Researcher: The target is a bacterial MoaD/ThiS family protein, with this sequence: MPEPQAAPTIAVRLTLFADLRRFESKGSNGPRTFAMSPGATVADLVAEAGVSPTEDVTVGLNGERATLDTALSEGDDVVLFSQMEGG

The starting design is an 85-residue minibinder: SSKRILNFFFVAFQVARTPKQMRELLREMGFSKKAADRIARRWLKAKRKGISPEESSHELARLYEKYGGDLDKALRALDDYIRNQ

This is the structural model for those sequences.
Amino acid sequence: MPEPQAAPTIAVRLTLFADLRRFESKGSNGPRTFAMSPGATVADLVAEAGVSPTEDVTVGLNGERATLDTALSEGDDVVLFSQMEGG
Amino acid sequence: SSKRILNFFFVAFQVARTPKQMRELLREMGFSKKAADRIARRWLKAKRKGISPEESSHELARLYEKYGGDLDKALRALDDYIRNQ
């Protein structure tokens, strides 16, 4: 195959909050859309966004708790938070 | 219904530990100062009633969708829900 055919991708939105915003690209002010391979996981998205794998993150996926192993689907909305200090 | 707004309620209610943190998170999510304060008050009220953050965020999200994104109606109904627990 001289060139891989453009495989279907899924569009996934990612929003970083709190301390994780330090991984945002300059000029980015909100959710970013990523084209991911079908079968990509939240962990893959986190890596694609440039968030360190050592960050202790909380994942919200479409309004529900998720983990780094959770598979993504077309149109998924992912929100990431670091742990918040509490009293 | 917006997956984004539902996601915001879920994450904020799970992550915030104080009303100040809740207001700050909601402001980052795009809520006005007034809306953030109103949501934080109900979050705290639900917490004091022993309602889990998962239950209260899910109920707010349900009401928000039910009322077509009318936050005022959703919050008034959430107050009724909390009171009746």

What does the site look like?

Modeller: Target strands supply Gly60, Val79 and Phe81, along with the polar Arg13, Thr15 and Asp77. Loops add Phe17, Ala18 and the stretches from Asn62 to Arg65, Glu74 to Asp76 and Ser82 to Glu85, while a helix contributes Arg21. Every structure and outcome here is a prediction, and none rests on a binding measurement.

Researcher: The first trial is F10E, in the binder's first helix. What does Phe10 touch, and how does the change fare?

Modeller: The starting design has no reliable placement on the target, so none of its residues has contacts to report. F10E ranks worse, and its placement is also uncertain. Trading an aromatic ring for a negative charge may remove useful hydrophobic surface.

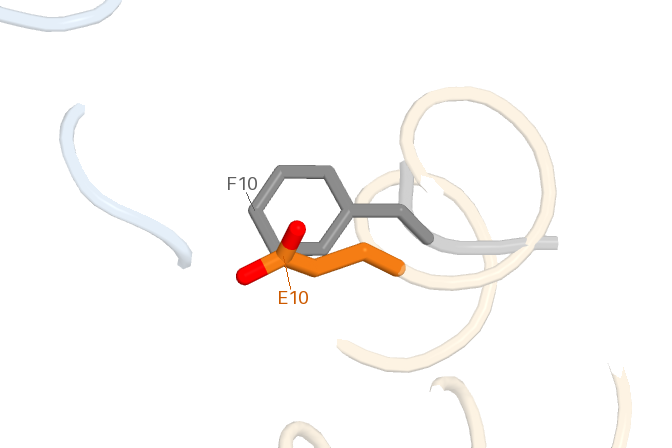
F10E, with the old binder laid onto the new pose, the old side chain gray and the new one orange; target residues, blue in close-ups, are too distant to appear here. These views use one predicted model apiece and draw its polar contacts as dashes; the discussion ignores those that don't recur across predictions.

Researcher: What about N7I in the first helix, with R17L in the loop after it?

Modeller: The pair ranks worse than the parent sequence, meaning the best design so far, which is still the start. Both changes replace polar side chains with hydrophobic ones, but without a dependable pose I cannot say which hurts.

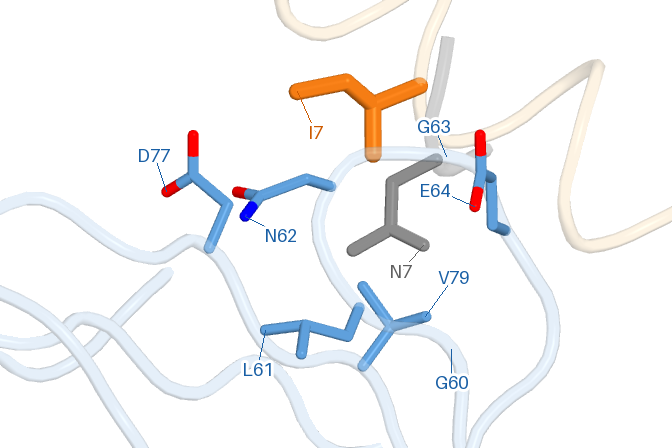
N7I beside target residues Gly60 to Glu64, Asp77 and Val79.

Researcher: And N7Q, together with E28S in the second helix?

Modeller: That also ranks worse, with no settled pose. Glutamine keeps the amide on a longer arm, while serine removes a negative charge, and their effects cannot be separated here.

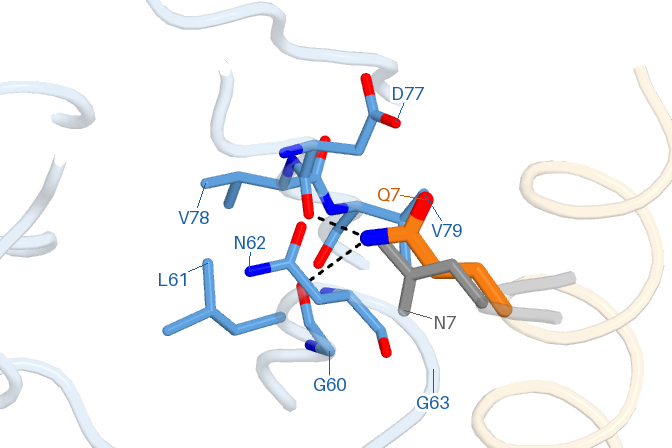
N7Q with target residues Gly60 to Gly63 and Asp77 to Val79.

Researcher: R4K and V15F sit toward opposite ends of the first helix. How do they do together?

Modeller: They rank worse. One keeps a positive charge and the other adds aromatic bulk, but the model offers no trustworthy contacts to explain the result.

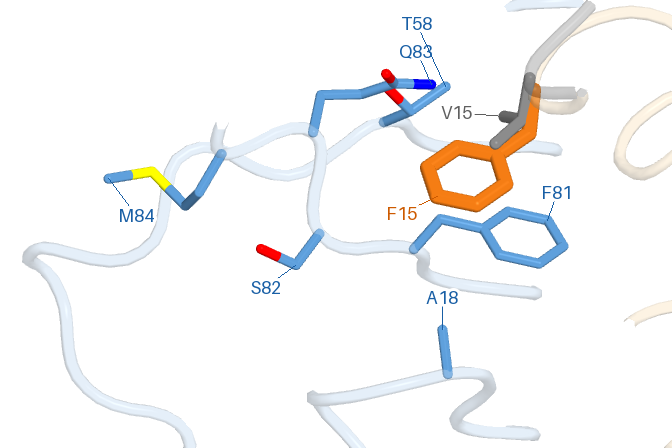
V15F among target residues Ala18, Thr58 and Phe81 to Met84.

Researcher: What happens with N7Y and V11G, a helical turn apart?

Modeller: The design ranks worse and remains without a clear position on the target. Tyrosine is much larger than asparagine, and glycine removes a side chain and tends to loosen helices. Either could be responsible.

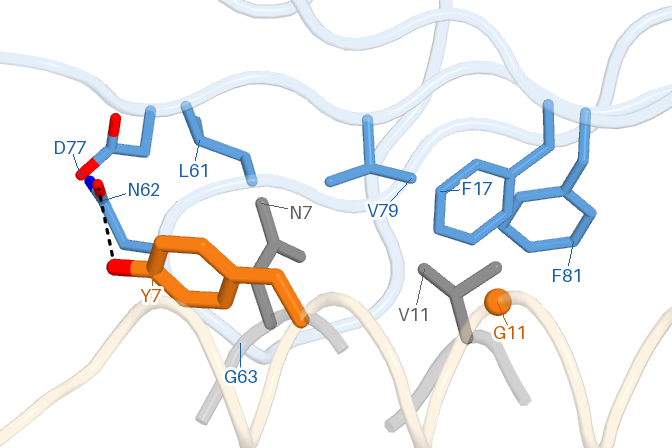
N7Y and V11G with target residues including Phe17, Asn62, Asp77, Val79 and Phe81.

Researcher: Back at binder Phe10, what does F10A do?

Modeller: Alanine ranks worse, again with an uncertain pose. Since both a small neutral residue and an acidic one lose to phenylalanine, the likely common cost is the missing ring.

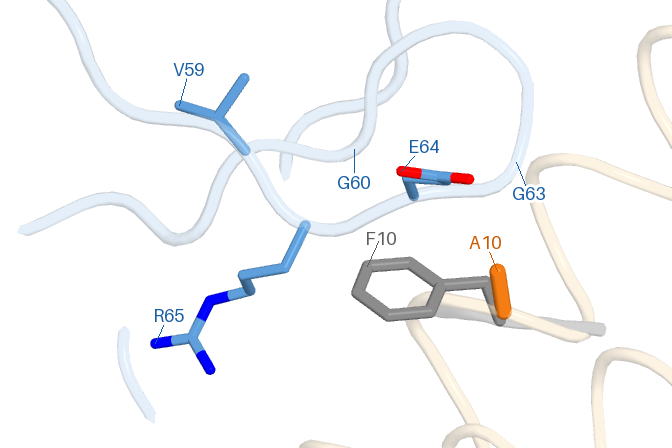
F10A near target residues Val59, Gly60 and Gly63 to Arg65.

Researcher: And R4K by itself?

Modeller: It ranks worse, with no reliable contacts to inspect. The charge is unchanged, so arginine's reach or its broader hydrogen-bonding group may matter. This also means the earlier paired loss cannot be pinned on V15F.

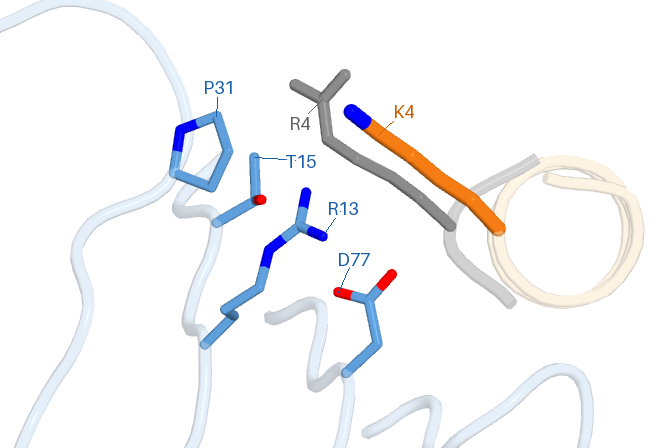
R4K with target residues Arg13, Thr15, Pro31 and Asp77.

Researcher: Suppose R4K comes with V11L, a larger hydrophobic residue in the same helix.

Modeller: That combination ranks worse than the parent sequence, and its placement is unresolved. Because R4K loses alone, this says little about leucine.

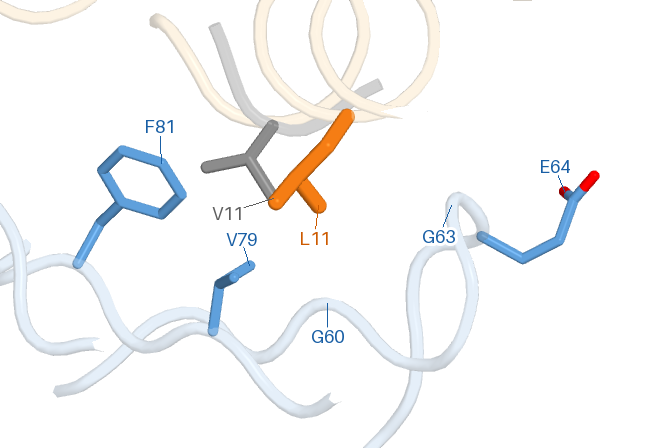
V11L beside target residues Gly60, Gly63, Glu64, Val79 and Phe81.

Researcher: How about L6R and Q14V, both in the first helix?

Modeller: This pair ranks better, and both changes are carried forward. The binder now has a credible pose, in which its Arg6 grazes target Asn62 and Gly63 and its Val14 just reaches target Arg65. Such light contacts hardly explain the gain, and neither change can take the credit alone.

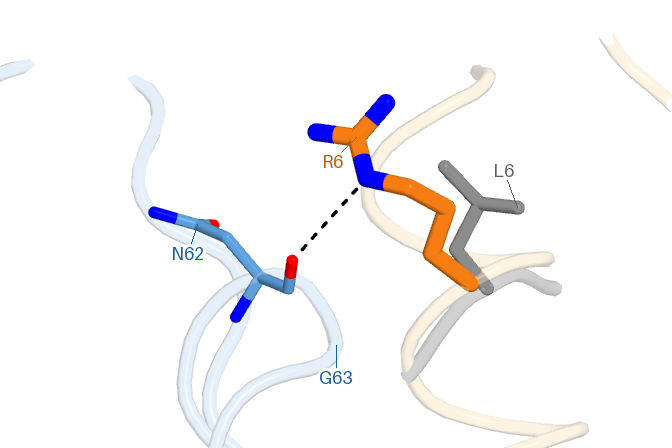
L6R next to target residues Asn62 and Gly63.

Researcher: On that parent sequence, the next trial is N7Q alone. What is binder Asn7 doing beforehand?

Modeller: It hydrogen-bonds to the target backbone at Gly60, Gly63 and Asp77, and to the Asp77 side chain. It also nestles against target Gly60 through Gly63 and Val79. With glutamine the design ranks far worse, and the pose becomes unreliable. Backbone groups have little freedom to adjust, so an extra methylene probably puts the amide out of register.

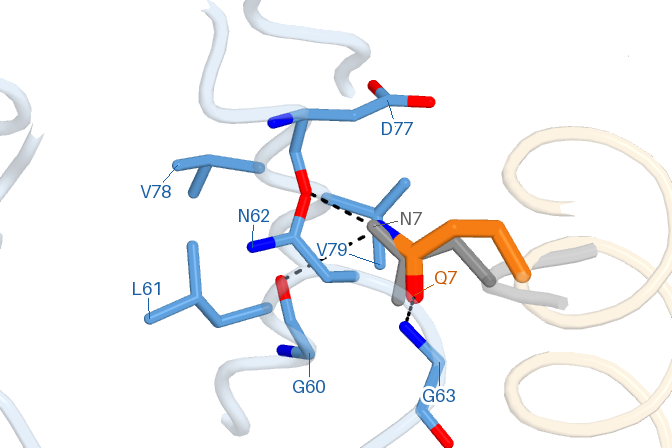
N7Q amid target residues Gly60 to Gly63 and Asp77 to Val79.

Researcher: What about E28Y, in the second helix?

Modeller: Binder Glu28 rests against target Phe17 and forms a salt bridge with target Arg21. The change ranks worse. Tyrosine touches both of those residues but carries no charge, which suggests that its packing does not repay the lost salt bridge.

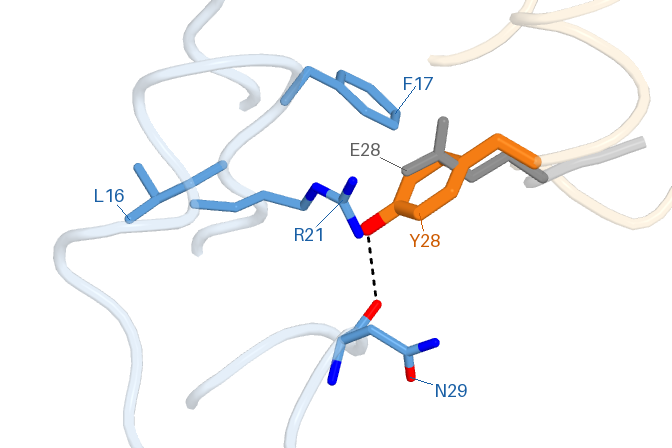
E28Y with target residues Leu16, Phe17, Arg21 and Asn29.

Researcher: N7M replaces the binder asparagine that bonds to the target backbone and Asp77. How does it compare?

Modeller: It ranks far worse, and the binder can no longer be placed with confidence. Methionine is flexible but has no amide, so it presumably cannot satisfy the polar groups that asparagine pairs with.

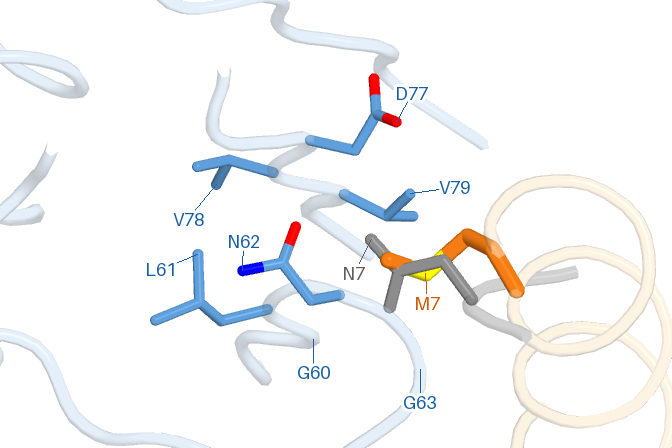
N7M near target residues Gly60 to Gly63 and Asp77 to Val79.

Researcher: And K3S with R6H, near the beginning of the first helix?

Modeller: Binder Lys3 lies against target Asn62 and hydrogen-bonds to the backbone of target Gly75, while binder Arg6 brushes target Asn62 and Gly63. Together the changes rank far worse, leaving no dependable pose. They shorten both side chains and remove positive charge near an acidic stretch of the target, which may be the cost, though their shares are unknown.

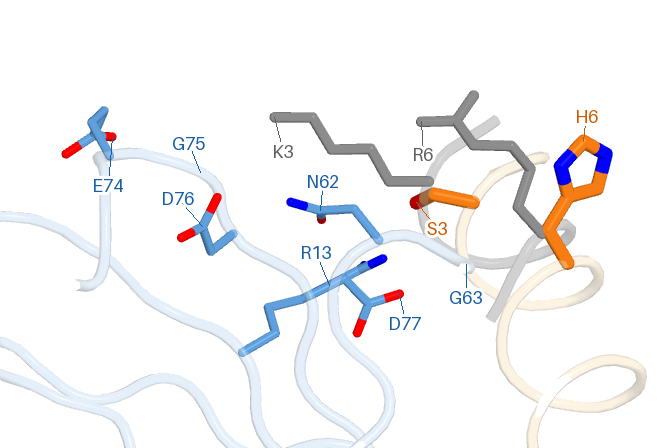
K3S and R6H with target residues Arg13, Asn62, Gly63 and Glu74 to Asp77.

Researcher: What of R6G, paired with R27S in the second helix?

Modeller: Binder Arg6 has only that light contact, and binder Arg27 has no consistent partner on the target. The result ranks worse, with an uncertain placement. The old contacts explain little, but glycine may weaken the helix, or the loss of positive charge may matter.

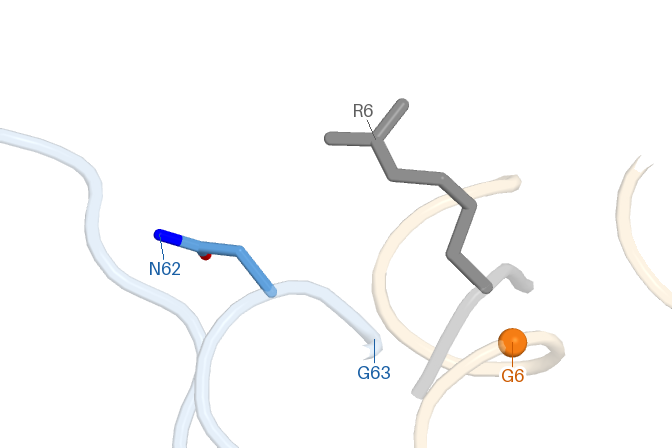
R6G beside target residues Asn62 and Gly63.

Researcher: Next is V15M, at the end of the first helix. What does the valine touch?

Modeller: Only target Phe81. With methionine the design ranks far better and becomes the parent sequence. Binder Met15 keeps that contact and also reaches target Phe17, Ala18 and Met84, so a long, flexible side chain seems to fill a hydrophobic patch that valine cannot span. Phenylalanine at this position appears only alongside R4K on a different parent sequence, so it gives no clean comparison.

The interface shifts elsewhere too. Binder Phe10 now meets target Phe81, binder Val14 gains a backbone hydrogen bond with target Gln83, and binder Arg17 bonds to the backbone of target Met84. Meanwhile binder Asn7 lets go of target Gly60, and binder Glu28 leaves target Phe17.

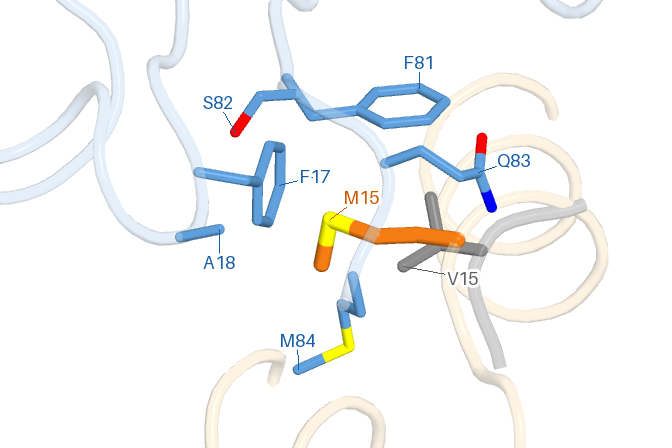
V15M among target residues Phe17, Ala18 and Phe81 to Met84.

Researcher: How do F8L in the first helix and H58K in the fourth fare together?

Modeller: Beforehand, binder Phe8 sits against target Phe17, and binder His58 only skims target Glu64. The pair ranks better, and both changes join the parent sequence. Binder Leu8 has just a faint contact with target Phe17, while binder Lys58 lies along target Glu64, and binder Arg4 gains a hydrogen bond to target Thr15. Lysine plausibly suits its acidic neighbour, although no salt bridge is modelled, and the smaller leucine may let the helix settle. The trial does not separate these possibilities.

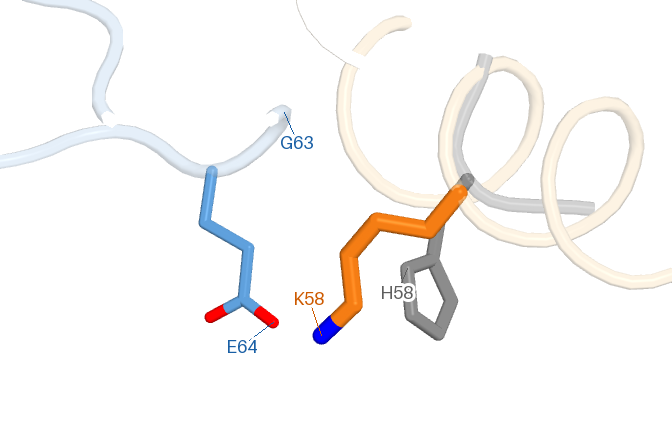
H58K next to target residues Gly63 and Glu64.

Researcher: What does N7Q do in this parent sequence?

Modeller: Here binder Asn7 bonds to the target backbone at Asn62, Gly63 and Asp77 and to the Asp77 side chain, while touching target Asn62 and Val79. Glutamine ranks far worse. This time a pose survives, with binder Gln7 bonding to the target backbone at Gly60, Gly63 and Asp77 and lying against Asn62, Asp77 and Val79.

The bonds to the target's Asp77 side chain and Asn62 backbone are gone, however, which again suggests that the longer amide fits poorly. A new backbone-to-backbone bond between binder Met15 and target Met84 does not compensate, nor does a salt bridge between binder Lys58 and target Glu64.

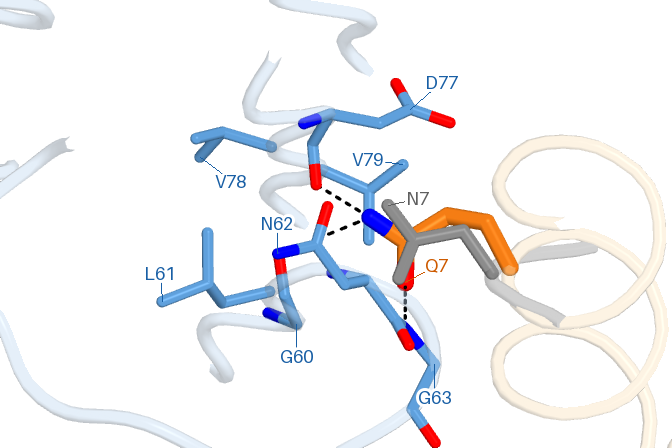
N7Q alongside target residues Gly60 to Gly63 and Asp77 to Val79.

Researcher: And V11M in the first helix, with A16M in the adjoining loop?

Modeller: Binder Val11 fits against target Phe17, Val79 and Phe81, and binder Ala16 lightly touches target Met84. This design ranks far worse, so neither change is kept. Binder Met11 retains target Val79 and Phe81 but loses Phe17, and binder Met16 presses on target Phe81.

Binder Lys3 trades its bond to target Gly75 for a salt bridge with target Asp76, and binder Asn7 and Met15 pick up packing against target Asp77 and Thr58, respectively. Binder Arg4 loses its bond to target Thr15, and binder Phe10 leaves target Phe81. The added bulk probably displaces the helix, though either methionine could be the cause.

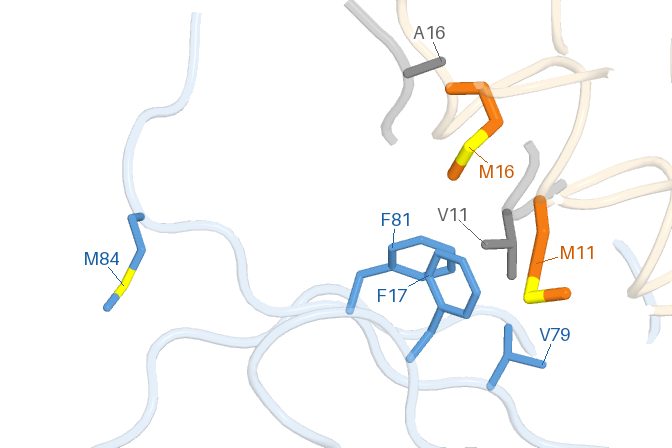
V11M and A16M with target residues Phe17, Val79, Phe81 and Met84.

Researcher: Which design is the best overall?

Modeller: The one carrying L6R, F8L, Q14V, V15M and H58K. It ranks far better than the start, and its interface is predicted with confidence. Its sequence is: SSKRIRNLFFVAFVMARTPKQMRELLREMGFSKKAADRIARRWLKAKRKGISPEESSKELARLYEKYGGDLDKALRALDDYIRNQ

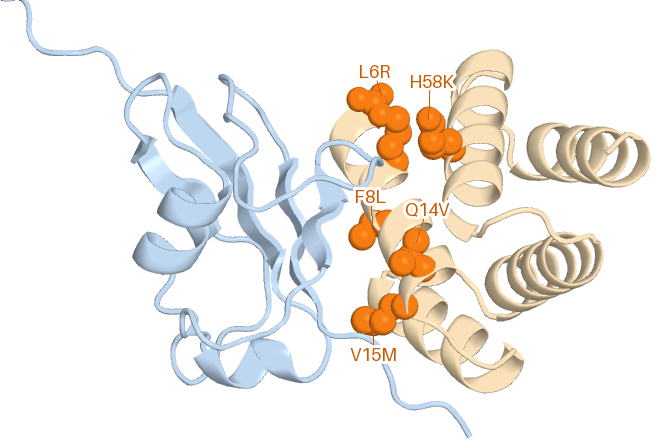
The whole final complex, with the target pale blue, the binder pale orange and the side chains that differ from the start as orange spheres.

Researcher: So what does this target want from a binder?

Modeller: The predictions favor a helix with precise polar contacts at one end and hydrophobic packing toward the other. The clearest preferences are asparagine at binder position 7, bonding to the target backbone and Asp77, and methionine at position 15, reaching target Phe17, Ala18, Phe81 and Met84. Between them, binder Phe10 covers target Gly60, Gly63 to Arg65 and Phe81, and the compact binder Val11 meets target Phe17, Val79 and Phe81. At position 4, arginine is favored over lysine and bonds to target Thr15, despite the like charge of target Arg13 nearby.

Other features rest on paired changes or on the modelled structure alone. Binder Lys3 and Arg6 bond to the target backbone at Gly75 and Asn62, respectively. Binder Val14 sits on target Phe81, binder Arg17 and Gln21 on target Met84, and binder Met29 on target Phe17. From the fourth helix, binder Glu54 forms a salt bridge with target Arg65, and binder Lys58 lies against target Glu64.

On the binder, the predictions disfavor a longer or hydrophobic residue at position 7, losing the ring at 10, and tyrosine in place of glutamate at 28. They also disfavor stripping the basic side chains from 3 and 6 together, or adding bulk at 11 and 16 together.